# A minibinder for a YwqK family antitoxin

A lysine lies among aromatic and aliphatic side chains on the strands of the target, a YwqK family antitoxin from Lewinellaceae. A helical, 64-residue minibinder is modelled against this surface. Nothing here is measured: structures and binding effects are computational predictions.

Target sequence: MRVFSIFIALCFSLGLSAQSRPVALDDLEIKKDPNGVTVYYLDGQAFSGKTYDFYEQENIALEHHLEQGLLTLKEGFRDGQKIEHVEFKDGILDGVYLKYFGNGQKYVEHRYQSGRMHGLQYGWEKDGTVRFVAEYKNGLEMMRMDYPPPGGFKPMIKN

Starting binder, the first working design: RRHEKGLAVKRAARAEAKSLGLDDMSEEDFFNFVQDALADKGDTELLVEYIDFTFIFGFFDADE

Backbone model:
Amino acid sequence: MRVFSIFIALCFSLGLSAQSRPVALDDLEIKKDPNGVTVYYLDGQAFSGKTYDFYEQENIALEHHLEQGLLTLKEGFRDGQKIEHVEFKDGILDGVYLKYFGNGQKYVEHRYQSGRMHGLQYGWEKDGTVRFVAEYKNGLEMMRMDYPPPGGFKPMIKN
Amino acid sequence: RRHEKGLAVKRAARAEAKSLGLDDMSEEDFFNFVQDALADKGDTELLVEYIDFTFIFGFFDADE
Repeated sequence: MRVFSIFIALCFSLGLSAQSRPVALDDLEIKKDPNGVTVYYLDGQAFSGKTYDFYEQENIALEHHLEQGLLTLKEGFRDGQKIEHVEFKDGILDGVYLKYFGNGQKYVEHRYQSGRMHGLQYGWEKDGTVRFVAEYKNGLEMMRMDYPPPGGFKPMIKN
Repeated sequence: RRHEKGLAVKRAARAEAKSLGLDDMSEEDFFNFVQDALADKGDTELLVEYIDFTFIFGFFDADE
């Protein structure tokens, strides 16, 4: 028995129509706690579960995971492939932030602690060569090495 | 609808960077600059809106 089939049958038994869409992040009500952290509600209840947002033309899916109204994870997919992974702890950016090129190679790996960059940060080129390594502590860049120097600025025009 | 907030954040951040006299950043450097600033402020709503906006319209459009 497939989980998808059980989900469809459960929705029907609960009176949900086949035209009902999954909960999207924008369907949730937003409140702030005393520290300014966003807390998400559905029908007056702190939401636990996943939200789904689908962009059919781009074949993009966004998933946000929540526990008691607080974000724990965001994942981004394109063409069914996971391209972005963002960790939260109690609604605050904490843990690993990963983004990938379309070929599956890591593009960046950032690490956050309590909403601030903390620890080693990495970037790569599409071919897997290291582009940069940086160390952060409490949001402050302590050290950075670029490989090779960025080519984002060309000399003045040659005549 | 959803991309409108992210676009507004991007536009405001570019205007601020320009007013500070910064050279044009690469799209990647600019994205990281804005993401870090939003994360440091602890504004989860705007951070998530910006992250999602850049996922939908940023990195995947880099081939254009």

1. Do T to H at position 44 and V to Q at position 48 enhance predicted affinity? No, they diminish it. The starting T44 touches target T38 and hydrogen-bonds to target G91's backbone, while V48 rests on target F88. The variant cannot be placed reliably, but polar glutamine may suit that aromatic patch poorly.

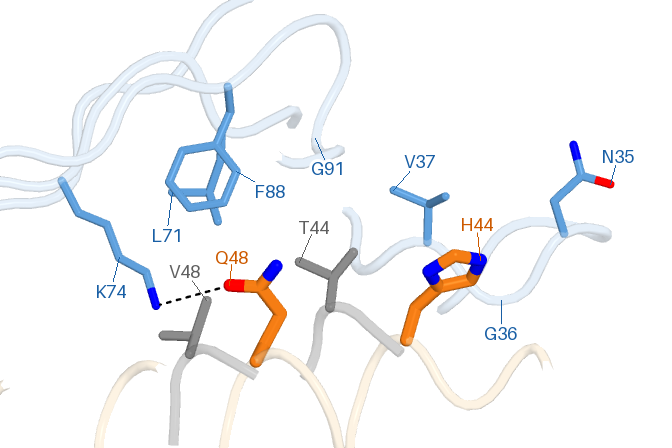
V48Q and T44H near target G36, F88 and G91, with old side chains gray, new ones orange and target residues blue. The close-ups each come from a single predicted structure, whose polar contacts are dashed; the text follows the consensus of the predictions, so the two can differ.

2. With D to W at position 52 and T to E at position 54, is modelled binding tightened or loosened? Loosened, by the look of it. Binder T54 only grazes target K99, but D52 hydrogen-bonds to target H64 and pairs with target K74. No dependable pose emerges; replacing that carboxylate with a bulky ring is the likelier cause.

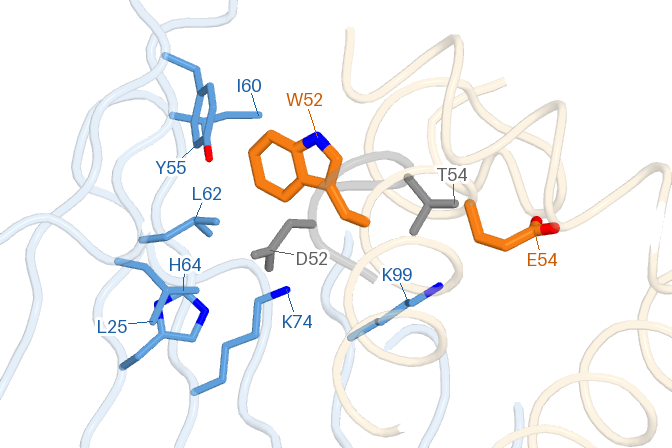
D52W and T54E near target H64, K74 and K99.

3. What do L to P at position 47 and F to Y at position 60 do to predicted binding? They impair it. Binder L47 lies against target L93, and binder F60 against target I83. The variant's placement is uncertain, perhaps because proline disrupts the third helix.

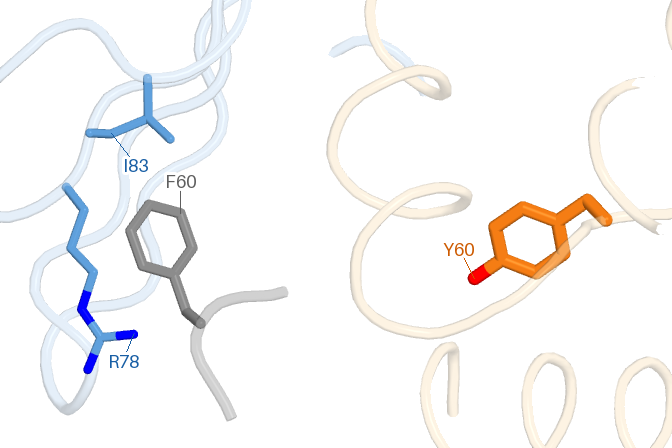
F60Y, laid onto the earlier pose, near target R78 and I83.

4. Good or bad for computed binding: D to N at position 43, V to M at position 48 and F to Y at position 59? Bad. The mutations remove a charge paired with target K32 and alter side chains touching target F88 and Y107. Without a trustworthy pose, none can be singled out.

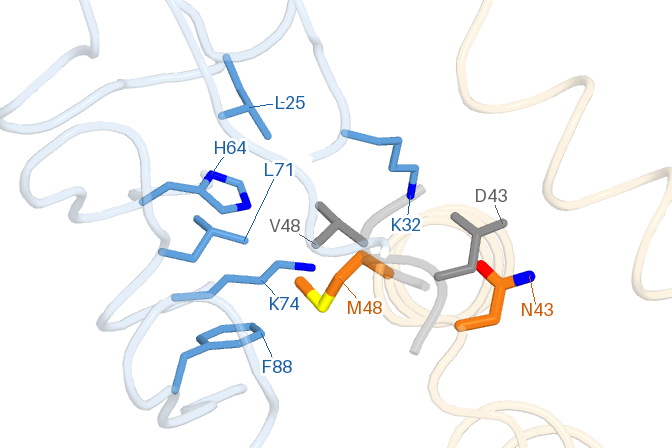
V48M and D43N near target K32, L71 and F88.

5. Would you expect E to A at position 45, I to V at position 56 and E to K at position 64 to help engagement? Yes, they should, and this becomes the working design. Binder A45 keeps glutamate's contacts with target I30 and T38, V56 still touches target Y55 and L62, and K64 has no steady partner. Elsewhere, binder E49 no longer sits near the like-charged target D26, and binder D63 reaches target F101 and G102; either change may help.

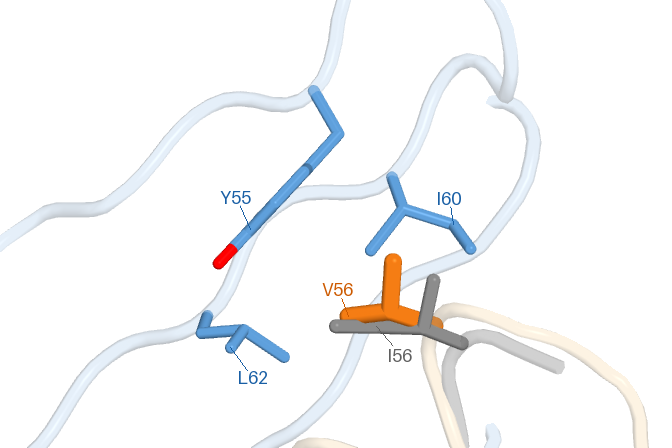
I56V near target Y55, I60 and L62.

6. Do A to L at position 45 and I to V at position 51 enhance predicted affinity? No, it falls sharply. Binder I51 only brushes target K74 and E84, whereas A45 lies close enough to hydrogen-bond to target T38 through its backbone. Leucine may crowd that approach, though the new pose is unresolved.

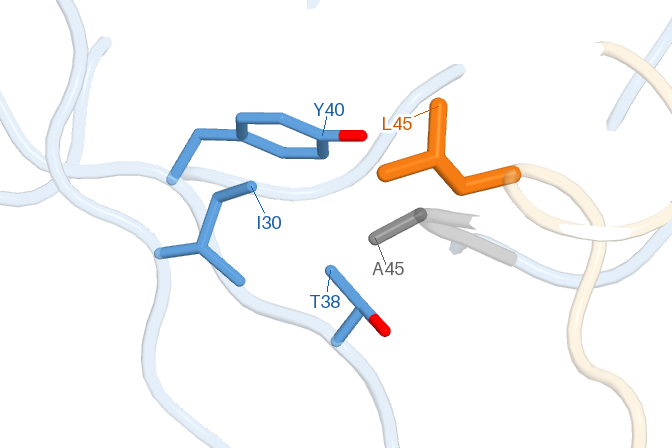
A45L, laid onto the earlier pose, near target I30, T38 and Y40.

7. With A to V at position 39 and T to H at position 44, is modelled binding tightened or loosened? Much tightened, it seems, and both mutations are kept. Valine settles against target G115 and R116, where alanine makes only glancing contact. Binder H44 trades threonine's contacts with target F88 and G91 for packing on target V37 and I92 and a backbone hydrogen bond to target G36. Both larger side chains plausibly fill spare room. Histidine's success here points to glutamine as the problem in trial 1.

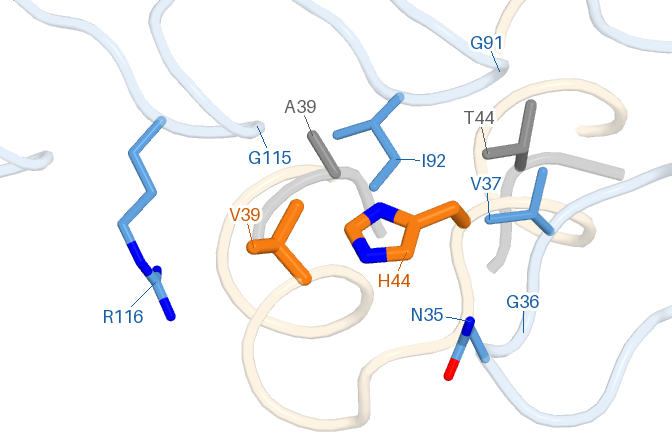
T44H and A39V near target G36, V37, I92, G115 and R116.

8. Briefly, how do D to E at position 43 and A to P at position 62 affect predicted binding? They impair it. Glutamate retains the salt bridge to target K32, and proline retains alanine's contacts with target F101 and Y107. However, binder H44 loses its bond to target G36, suggesting that the longer acid displaces its neighbor.

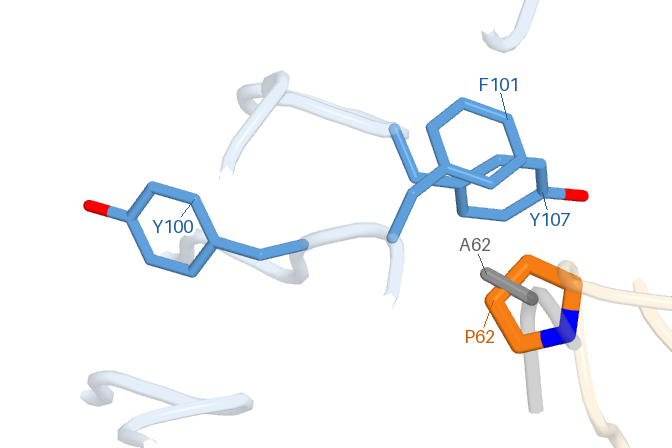
A62P near target Y100, F101 and Y107.

9. Good or bad for computed binding: R to K at position 2 and K to H at position 10? Good, and both are carried forward. Lysine preserves arginine's salt bridges to target D26 and D53, while position 10 has no lasting target contact. Binder D36 gains a salt bridge to target R116, but binder F60 loses packing, so the contacts leave the improvement largely unexplained.

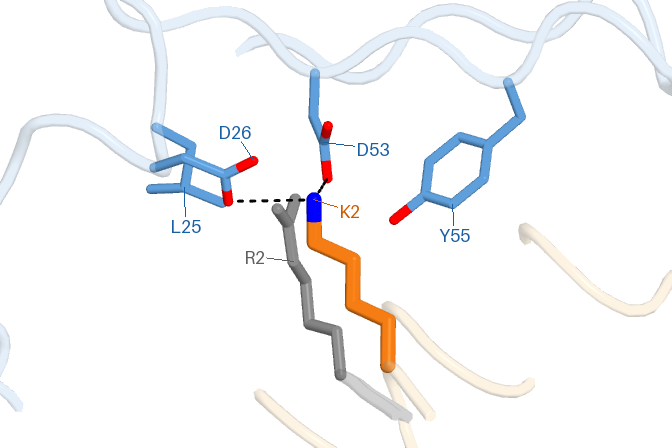
R2K near target D26, D53 and Y55.

10. Would you expect A to V at position 45 and D to P at position 63 to help engagement? No, they should hinder it greatly. Valine keeps alanine's contacts with target K32, G36 and T38. Proline touches target F101 and Y107 but gives up aspartate's salt bridge to target K126 and hydrogen bond to target G102's backbone. That loss probably matters, though valine may share the blame.

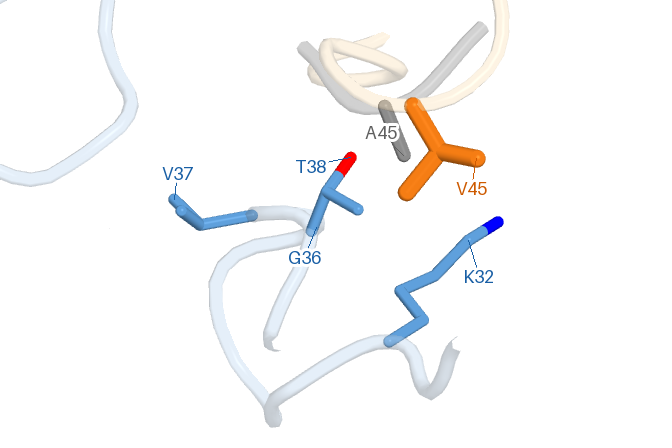
A45V near target K32, G36 and T38.

11. Do Q to L at position 35 and A to P at position 62 enhance predicted affinity? Yes, and both join the working design. Leucine surrenders glutamine's hydrogen bonds to target Y112 and G115 and makes little contact itself. Proline adds target K99 to alanine's partners, and binder F60 regains target Y97 and K99. Proline may steady this loop, although trial 8 shows that it does not guarantee a gain.

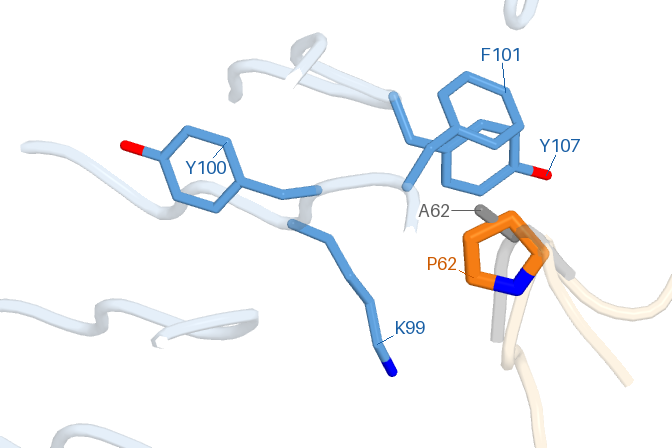
A62P near target K99, F101 and Y107.

12. With D to G at position 40 and F to L at position 60, is modelled binding tightened or loosened? Seemingly neither, so the working design stands. Glycine drops the salt bridge to target R116, and leucine largely loses phenylalanine's packing on target Y97, K99 and Y107. New contact between binder L47 and target L93 may compensate.

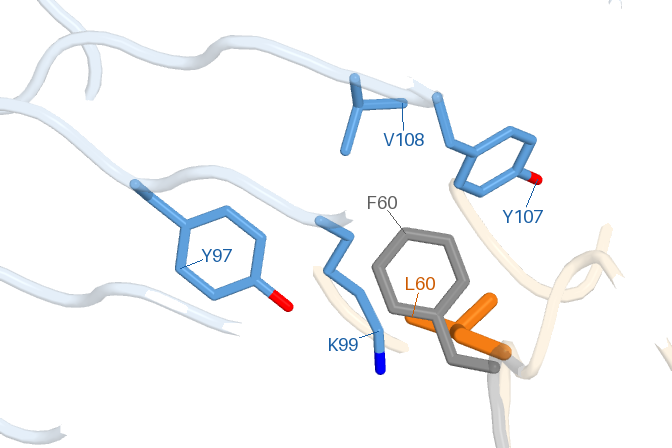
F60L near target Y97, K99 and Y107.

13. What do D to Q at position 40 and D to H at position 52 do to predicted binding? They impair it severely. The mutations remove acids paired with target R116 and K74, and no convincing pose results. Since trial 12 tolerates losing binder D40, the loss of D52 is the stronger suspect.

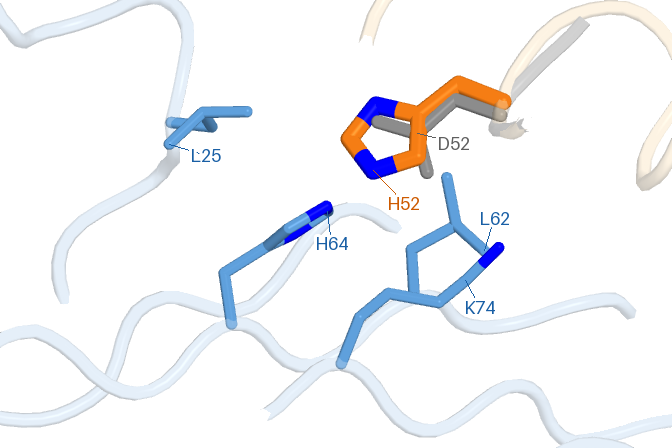
D52H, laid onto the earlier pose, near target L62, H64 and K74.

14. Good or bad for computed binding: L to F at position 35 and A to V at position 45? Bad. Phenylalanine packs more fully than leucine, against target L93, Y97 and Y112. But valine shifts toward target Y40 and loses the backbone bond to target G36, while salt bridges to target D26 and K32 disappear. Extra bulk may be nudging the binder out of place.

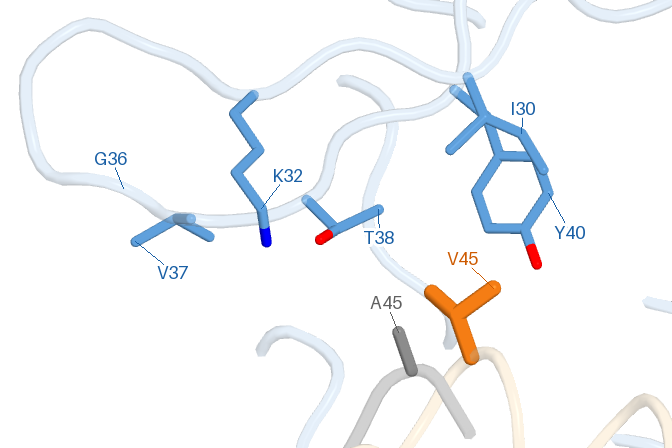
A45V near target K32, G36, T38 and Y40.

15. Would you expect V to Y at position 39 and G to N at position 42 to help engagement? No, it seems unaffected, and neither is kept. Tyrosine covers target G115 and R116 as valine does, and asparagine adds a hydrogen bond to target N35's backbone, which glycine only skims. That bond may merely replace one to water.

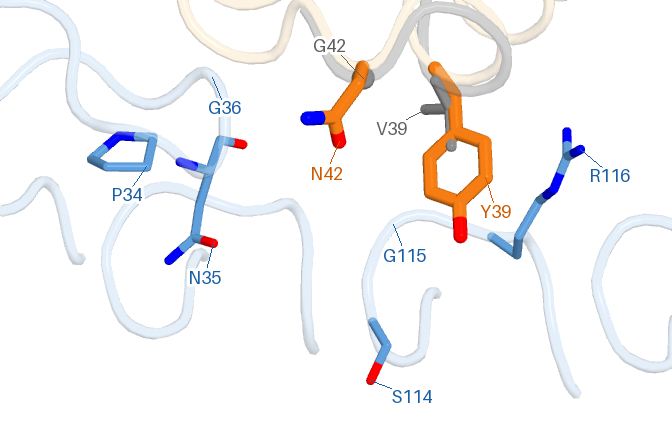
V39Y and G42N near target N35, G115 and R116.

16. Do E to K at position 28 and D to N at position 40 enhance predicted affinity? No, it is comparable, and the working design stays. Lysine exchanges a salt bridge to target R131 for packing on target F132, near the like-charged target R144. Asparagine hydrogen-bonds to target R116 in place of a salt bridge. Both ion pairs appear dispensable.

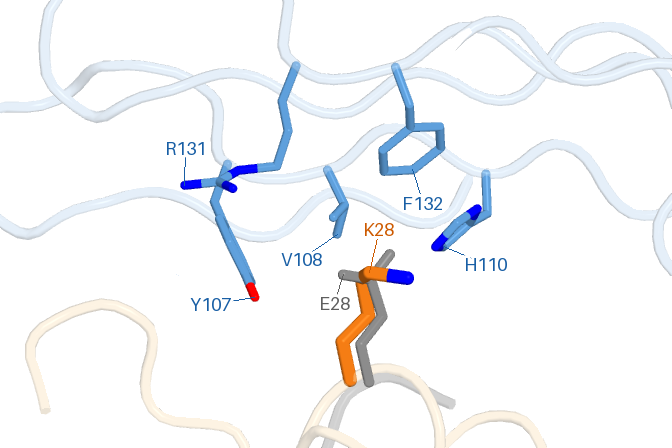
E28K near target Y107, R131 and F132.

The best design comes from trial 11 and is predicted to bind far better than the start: RKHEKGLAVHRAARAEAKSLGLDDMSEEDFFNFVLDALVDKGDHALLVEYIDFTFVFGFFDPDK

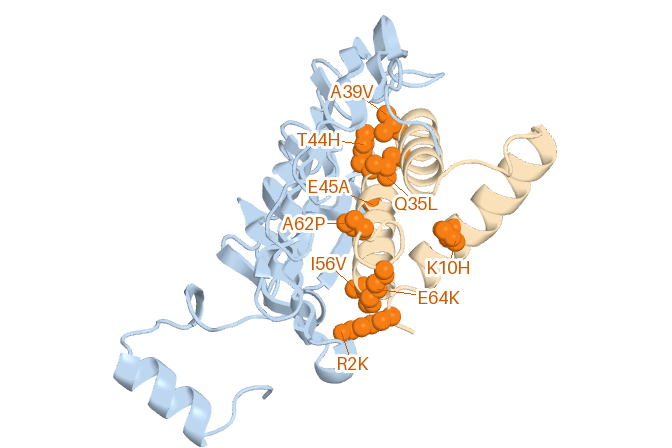
The final complex, with the target pale blue, the binder pale orange and side chains that differ from the start as orange spheres.

Because mutations always come in groups, preferences at single positions are inferences. The predictions favor an unbroken third helix with aspartate at binder position 52, facing target H64 and K74, and compact hydrophobic side chains at 48 and 56. Binder F55, never varied, lies broadly against target I60, L62, F77 and I83. At the helix's start, they favor aspartate at 43 for target K32, histidine at 44 against target V37 and I92, and little alanine at 45. Position 39 suits valine or tyrosine over target G115 and R116, while the tail suits proline at 62 and aspartate at 63, near target F101 and K126. The acids at 28 and 40 look optional.

The predictions argue against rings at binder position 52, leucine or valine at 45, longer side chains at 48, and proline at 47 or 63.